The binder covered a surface of a bacterial thioesterase domain-containing protein made up of a largely polar helix near the N-terminus, a neighbouring hydrophobic loop and segments towards the C-terminus. It was a nanobody (VHH) of 119 residues, which met this surface with its framework as well as its three CDR loops.

Target sequence: MSQLTVEELQQLLREQFSQCDVVLEKIGLRWARVRVPIKEQHLRPGGTVSGPTMMTLADTATYLAILAEIGPVVLAVTTNLTINFMRKPASNRDVIGEAQLLKLGRRLAVAEVRIYSEGESGLVAHATCTYSIPPH

Starting binder, the first running best: QVQLQESGGGLVQAGGSLRLSCAASERLSDNWAGGWYRQAPGKEREFVATIFPGDRTIYADSVKGRFTISRDNAKNTVYLQMNSLKPEDTAVYYCAAWVREDYGNRKYWGQGTQVTVSS

Structure prediction before any mutation:
């Protein structure tokens, strides 16, 4: 089913995107769950998780979900990210993202990403991400 | 149908080296990726190394610094150079190749080659 394992995708993040703090937890059918272990650099003044942290989480989750489905032979690139910040994230909990691919075609992938604080069910943010998949 | 065949396995003393080769039965495009996995008795198959189009590489933490994956597109072959071998590296080693097709990739597996590292 999956073209790449969780370990392979995690090593890809560590080696090829060394400034990325996102950790891959699980992959499923057209789906990925990721985490940012929250530290001071991820907080805005006032102590809540920053918007840029959540945007990086959403983009990375989408990328990993795509690669898990189609493998390592394509360079997919983000062409759109739209995010709504819906509720204040908890300052003392990690942030979780779950990307679901809504479309995975030859040239285009679209994902919905649900973002929440660990252990809480309400969304703190919701994103739609679009990736371009280059031709063969 | 692409078929992959591993070679180069065998018995080696700890601290030694081996080089595995994996040849494809037919020509692959320039946009292919190669990989190595291993399976020790009673364990699940685990990732060892992957080489991407453009020759970017990733490694499992347990082999990083000791193993090197490489490839030769002209020969449709992927290699695994294994240095500083440890008894824990004993396993059947499988190669894999990802070939771009109309939708996604097709992943092919070799039959495996035994590597045994004695203390």
């Amino acid at each position: 089913m999956s073209q790449l394992t969780v370990e392979e995708l995690q090593q890809l993040l560590r080696e090829q995107f060394s400034q990325c703090d996102v950790v891959l937890e699980k992959i499923g059918l057209r789906w990925a769950r990721v985490r940012v272990p929250i530290k001071e650099q991820h907080l805005r003044p006032g102590g809540t998780v920053s918007g840029p942290t959540m945007m990086t989480l959403a983009d990375t989750a989408t990328y990993l979900a795509i690669l898990a489905e189609i493998g390592p032979v394509v360079l997919a690139v983000t062409t759109n990210l739209t995010i709504n910040f819906m509720r204040k994230p908890a300052s003392n909990r990690d942030v979780i993202g779950e990307a679901q691919l809504l479309k995975l075609g030859r040239r285009l992938a679209v994902a919905e990403v649900r973002i929440y604080s660990e252990g809480e069910s309400g969304l703190v943010a919701h994103a739609t991400c679009t990736y371009s998949i280059p031709p063969h | 149908q692409v078929q992959l065949q591993e070679s180069g396995g065998g018995l080696v003393q700890a601290g030694g080296s081996l080089r595995l080769s994996c040849a494809a039965s037919e020509r692959l495009s320039d946009n292919w990726a190669g990989g190595w996995y291993r399976q020790a008795p009673g364990k699940e198959r685990e990732f060892v190394a992957t080489i991407f189009p453009g020759d970017r590489t990733i490694y499992a933490d347990s082999v990083k610094g000791r193993f090197t994956i490489s490839r030769d597109n002209a020969k449709n072959t992927v290699y695994l150079q294994m240095n500083s071998l440890k008894p824990e590296d004993t396993a059947v080693y499988y190669c894999a190749a990802w070939v771009r097709e109309d939708y996604g990739n097709r992943k092919y597996w070799g039959q495996g080659t035994q590597v045994t590292v004695s203390s």

All structures were computed, and every verdict on binding came from a predicted interface, not a measurement. Numbering runs sequentially along each chain, without an antibody scheme, and all edits were in the binder.

## Design 1: position 31

In the p.Asn31Leu variant, predicted recognition of the target was about equal to that of the running best. In CDR1, Asn31 had only grazed the target's Val73 and His136, whereas leucine rested against both. Elsewhere, the backbone of binder Glu101 lost its hydrogen bond to target His136, which may have offset the added packing. The edit was not kept.

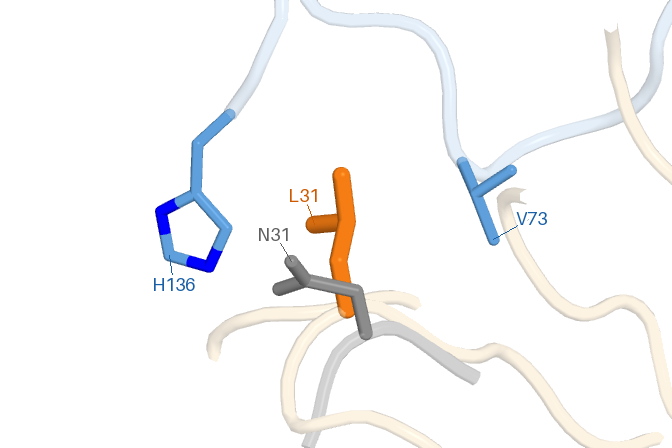
The p.Asn31Leu edit, with the old side chain in gray, the new one in orange and target Val73 and His136 in blue. Here and below, any dashes link polar atoms that lie close in one sampled model; a bond that most other predictions lack is treated as absent in the text.

## Design 2: positions 58 and 103

With p.Ile58Thr and p.Tyr103His, computed affinity declined relative to the running best. Ile58 in CDR2 had lain against Glu8, Gln11, Leu12 and Glu15 of the target helix. Tyr103 in CDR3 had hydrogen-bonded to target Arg30 and the backbone of target Leu104. The variant could not be placed reliably, so its contacts were unknown and neither edit could be singled out. Both were dropped.

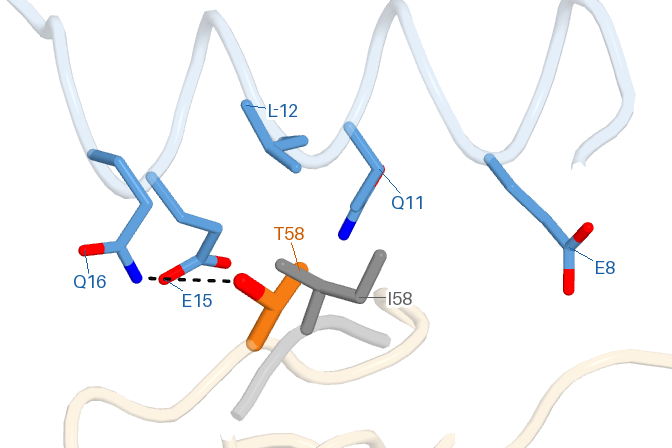
The p.Ile58Thr edit beside target Glu8, Gln11, Leu12, Glu15 and Gln16.

## Design 3: positions 56 and 104

The mutant carrying p.Arg56Glu and p.Gly104Leu was predicted to be affinity-neutral. Binder residue 56 in CDR2 leaned on target Gln16 with either charge. In CDR3, glycine had brushed target Ile70, and the larger leucine found no steady partner. Binder Asp61 lost its salt bridge to target Arg14 without evident net cost. The starting design remained the running best.

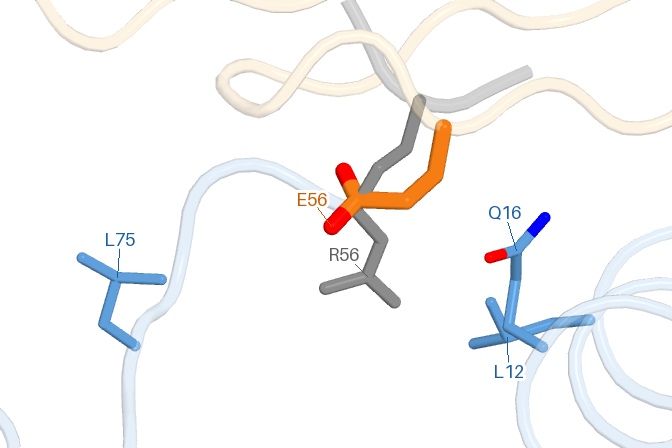
The p.Arg56Glu edit with target Leu12, Gln16 and Leu75.

## Design 4: position 58

On its own, p.Ile58His greatly weakened predicted binding to the target. Isoleucine had fitted against target Leu12 and the polar side chains around it, while the histidine variant had no dependable pose. A broad, polar ring probably suited this close approach to the helix poorly. The edit was discarded.

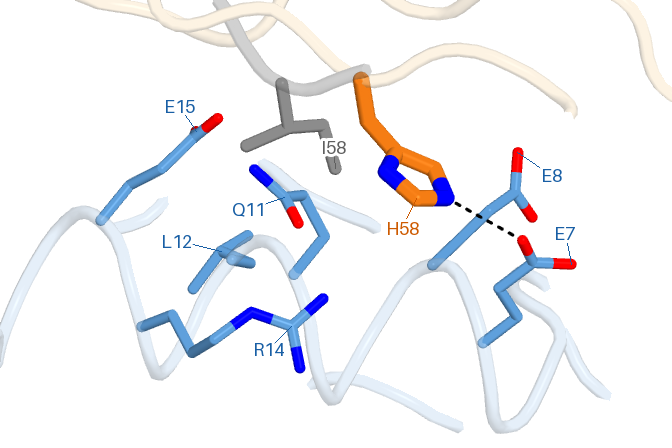
The p.Ile58His edit among target Glu8, Gln11, Leu12 and Glu15.

## Design 5: position 58

In the p.Ile58Val variant, modelled recognition improved over the running best. Valine retained contact with target Gln11 and Glu15 but gave up Glu8 and Leu12, and the backbone of binder Asp61 gained a hydrogen bond to target Glu7. Valine is branched and nonpolar like isoleucine but one carbon smaller, which may have let the adjoining framework settle against the helix. This design became the running best.

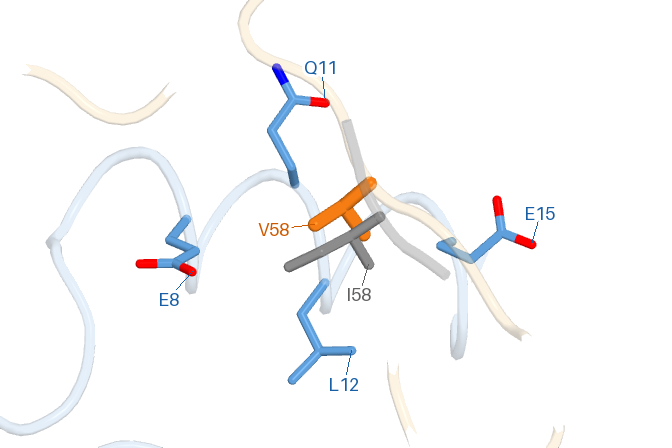
The p.Ile58Val edit among target Glu8, Gln11, Leu12 and Glu15.

## Design 6: positions 52 and 59

With p.Phe52Asn and p.Tyr59Phe, computed affinity fell far below that of the running best, and no trustworthy pose emerged. In CDR2, Phe52 had spanned target Leu12 and Pro72, while Tyr59 had bonded to target Gln11 through its backbone. Phenylalanine could still offer that backbone bond, so losing the ring at position 52 was the likelier cause, though this was not isolated. Neither edit was kept.

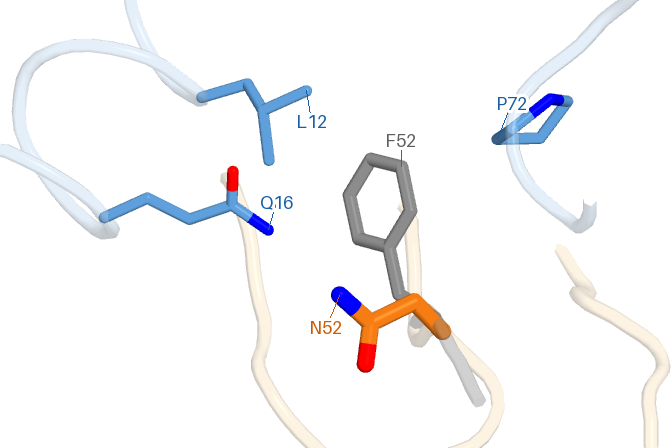
The p.Phe52Asn edit, with the variant laid onto the earlier design's pose, near target Leu12, Gln16 and Pro72.

## Design 7: positions 59 and 103

Prediction classed the p.Tyr59Gln and p.Tyr103Arg mutant as affinity-neutral. The backbone bond from binder residue 59 to target Gln11 faded to a light touch. Binder Tyr103 had rested on target Arg106 in the running best, whereas arginine held no lasting contact. Neither tyrosine appeared essential in this setting, but the running best stood.

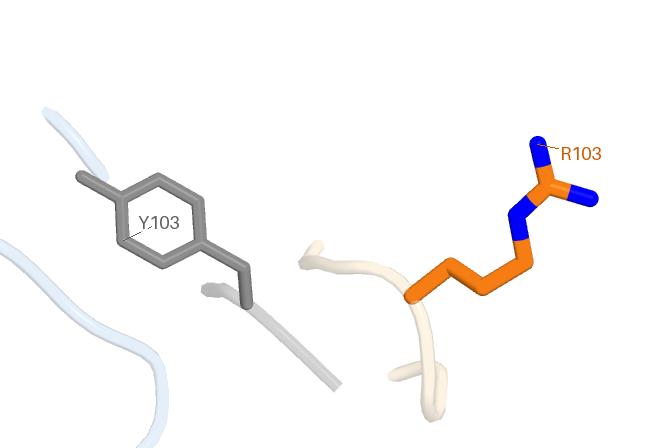
The p.Tyr103Arg edit, with the old binder laid onto the new pose and no target residue close enough to draw.

## Design 8: positions 52 and 58

Together, p.Phe52Met and p.Val58Ala sharply weakened modelled binding. Methionine still reached target Leu12 and Pro72, and alanine touched target Gln11 and Leu12 instead of Gln11 and Glu15. Binder Phe47 and Asp61 both lost their hold on target Glu7. A flexible chain and a lone methyl group may have filled the space less snugly than the residues they replaced. The pair was rejected.

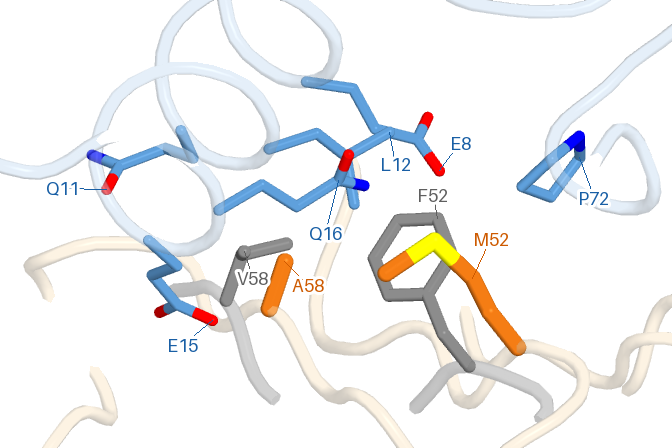
The p.Phe52Met and p.Val58Ala edits with target Gln11, Leu12, Glu15 and Pro72.

## Design 9: positions 98 and 100

In the p.Trp98Gln and p.Arg100Ile variant, predicted recognition was far poorer than in the running best. In CDR3, Trp98 had hydrogen-bonded to target Gln3 and covered Leu4 and Pro72. Binder Arg100 had lain along target Val73, Val74 and His136 and bonded to the Pro134 backbone. The variant had no reliable placement, plausibly because a large ring and a long hydrogen-bond donor vanished together. Both edits were dropped.

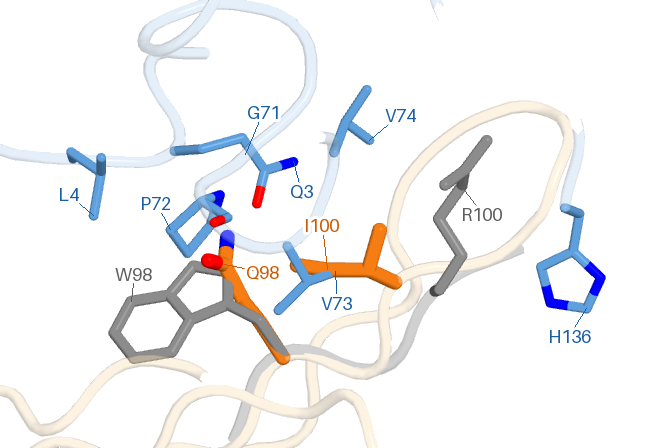
The p.Trp98Gln and p.Arg100Ile variant laid onto the earlier design's pose, near target Gln3, Leu4, Pro72, Val73 and His136.

## Design 10: positions 103 and 104

With p.Tyr103Asp and p.Gly104Arg, computed affinity improved over the running best. Aspartate kept tyrosine's contact with target Arg106, formed a salt bridge with Arg107 and met Pro135 through packing and a backbone hydrogen bond. An acid was a reasonable match for this basic patch. However, the new arginine, replacing a glycine that had skimmed target Ile70 and Val74, sat near the like charge of target Arg106. Their effects could not be separated, and both edits were carried forward.

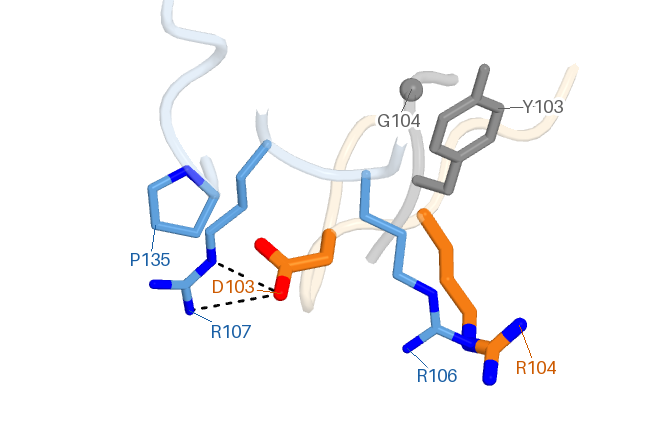
The p.Tyr103Asp and p.Gly104Arg edits, with the old binder laid onto the new pose, beside target Arg106, Arg107 and Pro135.

## Design 11: positions 31 and 105

The mutant with p.Asn31Asp and p.Asn105Thr was modelled as affinity-neutral. Binder residue 31 exchanged a hydrogen bond to the target's Val73 backbone for one to His136. In CDR3, threonine bonded to the target's Ile70 backbone and pressed on Val73, where asparagine had made only glancing contact. Binder Arg100 and Asp103 loosened their hold on target Pro135, perhaps cancelling any gain. Neither edit was retained.

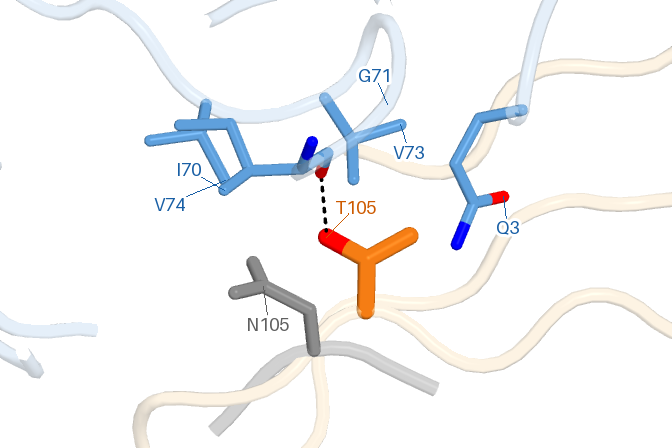
The p.Asn105Thr edit near target Gln3, Ile70, Gly71, Val73 and Val74.

## Design 12: positions 31 and 33

Combining p.Asn31Ile and p.Ala33Trp greatly weakened predicted binding. Isoleucine could not reproduce asparagine's hydrogen bond to the target's Val73 backbone, and tryptophan lost alanine's light contact with target Pro72 and Val73. Neither engaged the target steadily, and binder Arg100 parted from target Val73 and Pro134. Extra bulk in CDR1 may have disturbed the neighbouring CDR3. The running best was unchanged.

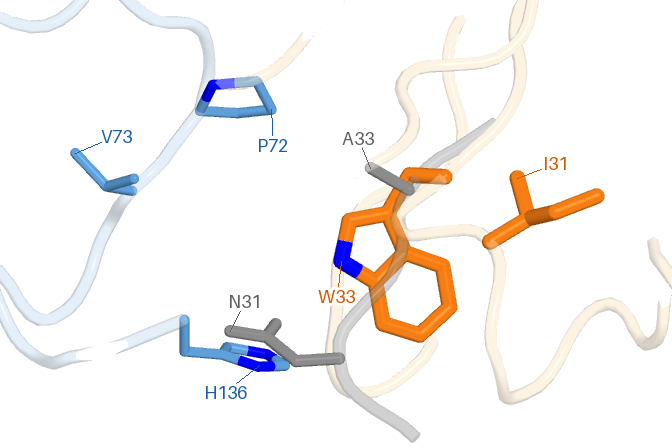
The p.Asn31Ile and p.Ala33Trp edits with target Pro72, Val73 and His136.

## Design 13: positions 31 and 103

In the p.Asn31Asp and p.Asp103Tyr variant, predicted recognition was greatly improved over the running best. Binder residue 31 again switched its hydrogen bond from target Val73 to His136. Tyrosine gave up the salt bridge to target Arg107 and nestled against the target's Ile70, Leu104, Gly105, Arg106 and Ile133. Binder Arg104 no longer sat near the charge of target Arg106.

Since p.Asn31Asp had belonged to a neutral pair in design 11, the ring's fit to this partly hydrophobic patch was the likelier explanation, though unproven. Tyrosine had packed less broadly when its binder neighbour was glycine, suggesting that context mattered. Both edits entered the running best.

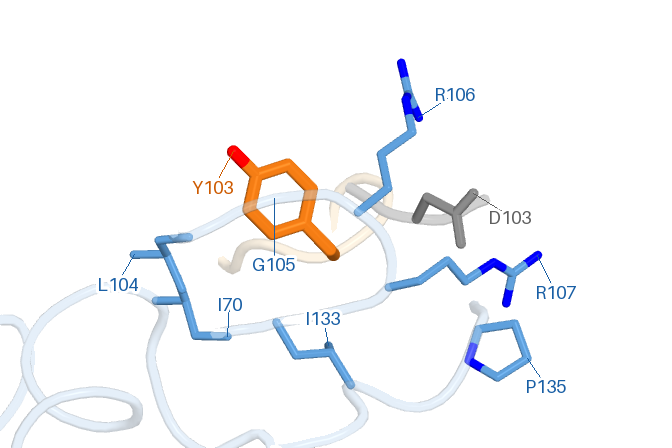
The p.Asp103Tyr edit with target Ile70, Leu104, Gly105, Arg106, Arg107 and Ile133.

## Design 14: positions 98 and 103

With p.Trp98Tyr and p.Tyr103Ser, computed affinity declined steeply relative to the running best, and the pose became uncertain. Tyrosine may not have matched tryptophan's reach across target Gln3, Leu4 and Pro72, and serine was probably too small to cover the patch around target Ile70 and Ile133. Either loss could have been responsible, and both edits were set aside.

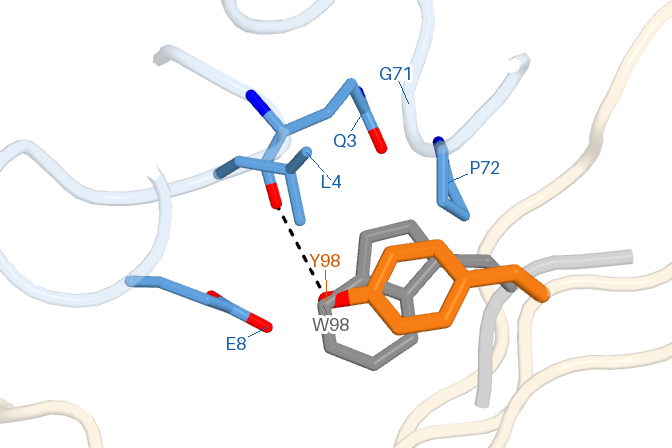
The p.Trp98Tyr edit beside target Gln3, Leu4, Glu8, Gly71 and Pro72.

## Design 15: position 53

The p.Pro53Val mutant was predicted to be strongly affinity-reducing. Proline in CDR2 had only skirted target Pro72 and Val74, whereas valine made a backbone hydrogen bond with Pro72 and touched Val73 and Leu75. Meanwhile, binder Phe52 lost target Val74, and binder Arg56 lost target Glu15. These exchanges did not explain so large a drop; proline's rigidity may have held CDR2 in a useful shape. Proline stayed.

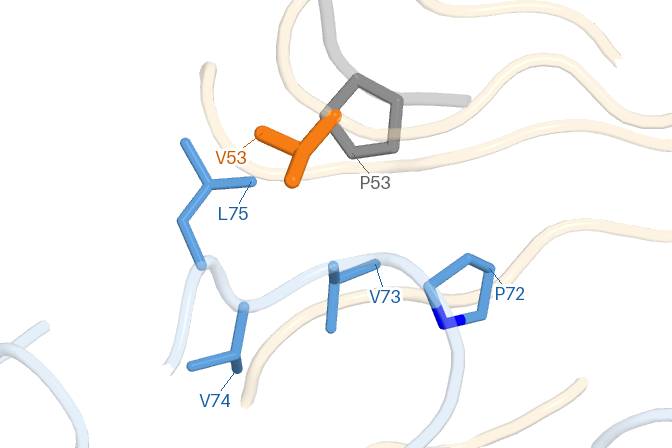
The p.Pro53Val edit with target Pro72, Val73, Val74 and Leu75.

## Design 16: positions 102 and 105

Introducing p.Asp102Thr and p.Asn105Tyr left modelled binding essentially as it was. Binder residue 102 traded a salt bridge with target Arg106 for a backbone hydrogen bond with His136. Tyrosine preserved asparagine's main-chain bonds to target Gln3 and Ile70, lost its side-chain bond to Ile70 and added contact with Val73. The trades apparently balanced, and neither edit was adopted.

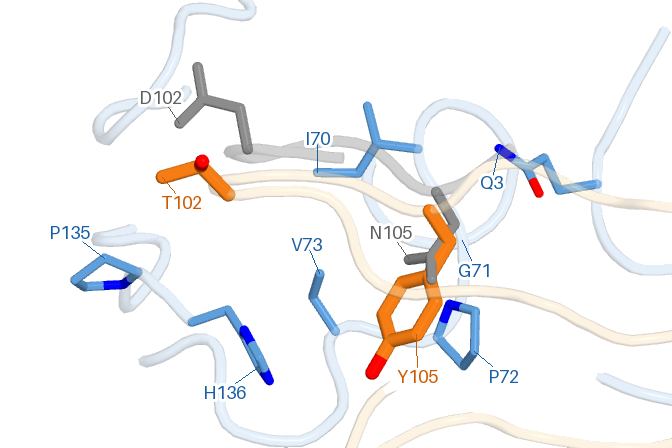
The p.Asp102Thr and p.Asn105Tyr edits near target Gln3, Ile70, Val73 and His136.

## Design 17: position 105

In the p.Asn105Ser variant, predicted recognition was on par with the running best. Serine maintained the hydrogen bonds to target Gln3 and Ile70 but no longer lay against Gly71 and Pro72. Much of this bonding used the binder's main chain, which probably explained the position's tolerance. The edit was not carried forward.

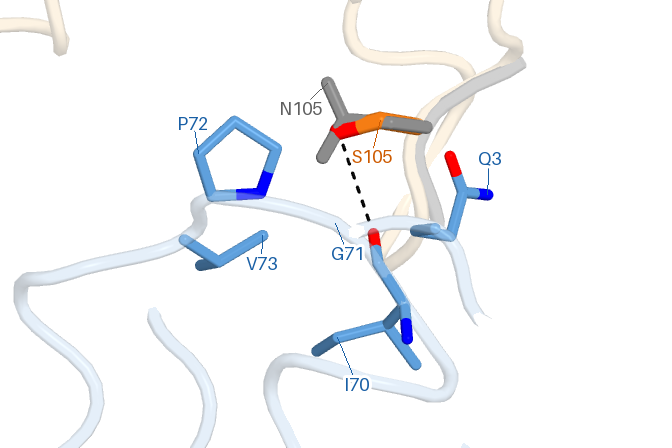
The p.Asn105Ser edit with target Gln3, Ile70, Gly71, Pro72 and Val73.

## What the predictions favored

Design 13 was the best overall, with predicted binding far better than that of the start. It carried p.Asn31Asp, p.Ile58Val and p.Gly104Arg, while position 103 had returned to tyrosine.

Final binder: QVQLQESGGGLVQAGGSLRLSCAASERLSDDWAGGWYRQAPGKEREFVATIFPGDRTVYADSVKGRFTISRDNAKNTVYLQMNSLKPEDTAVYYCAAWVREDYRNRKYWGQGTQVTVSS

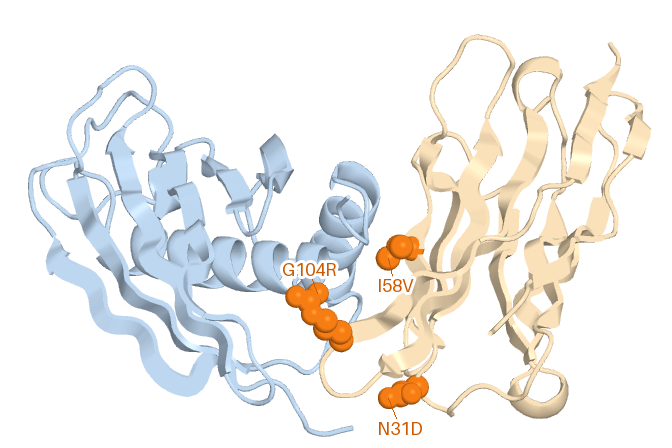
The whole final complex, with the target in pale blue, the binder in pale orange and the side chains that differ from the start as orange spheres.

Against the target helix, the predictions favored a compact, branched, nonpolar side chain at binder position 58, where valine gave the only gain traced to a single edit. Around it, binder Tyr37 and Thr50 hydrogen-bonded to target Glu8 and binder Phe47 lay against the helix, though these were never varied. Around target Pro72, they favored the binder's large aromatics Phe52 and Trp98, with Arg100 reaching towards the target's C-terminus, on the evidence of paired edits. Binder Pro53 mattered despite scant contact.

The best-ranked combination also set the binder's Tyr103 ring against the patch around target Ile70 and Ile133, with hydrogen bonds from binder Arg104 to the target's Glu69 backbone and from binder Asp31 to target His136. Binder position 105 tolerated varied side chains, and positions 56, 59 and 102 each accepted a change within a pair. The predictions argued against histidine at binder position 58, valine in place of Pro53, bulky residues at 31 and 33 together, and combinations that shrank the aromatics at 52 or 98.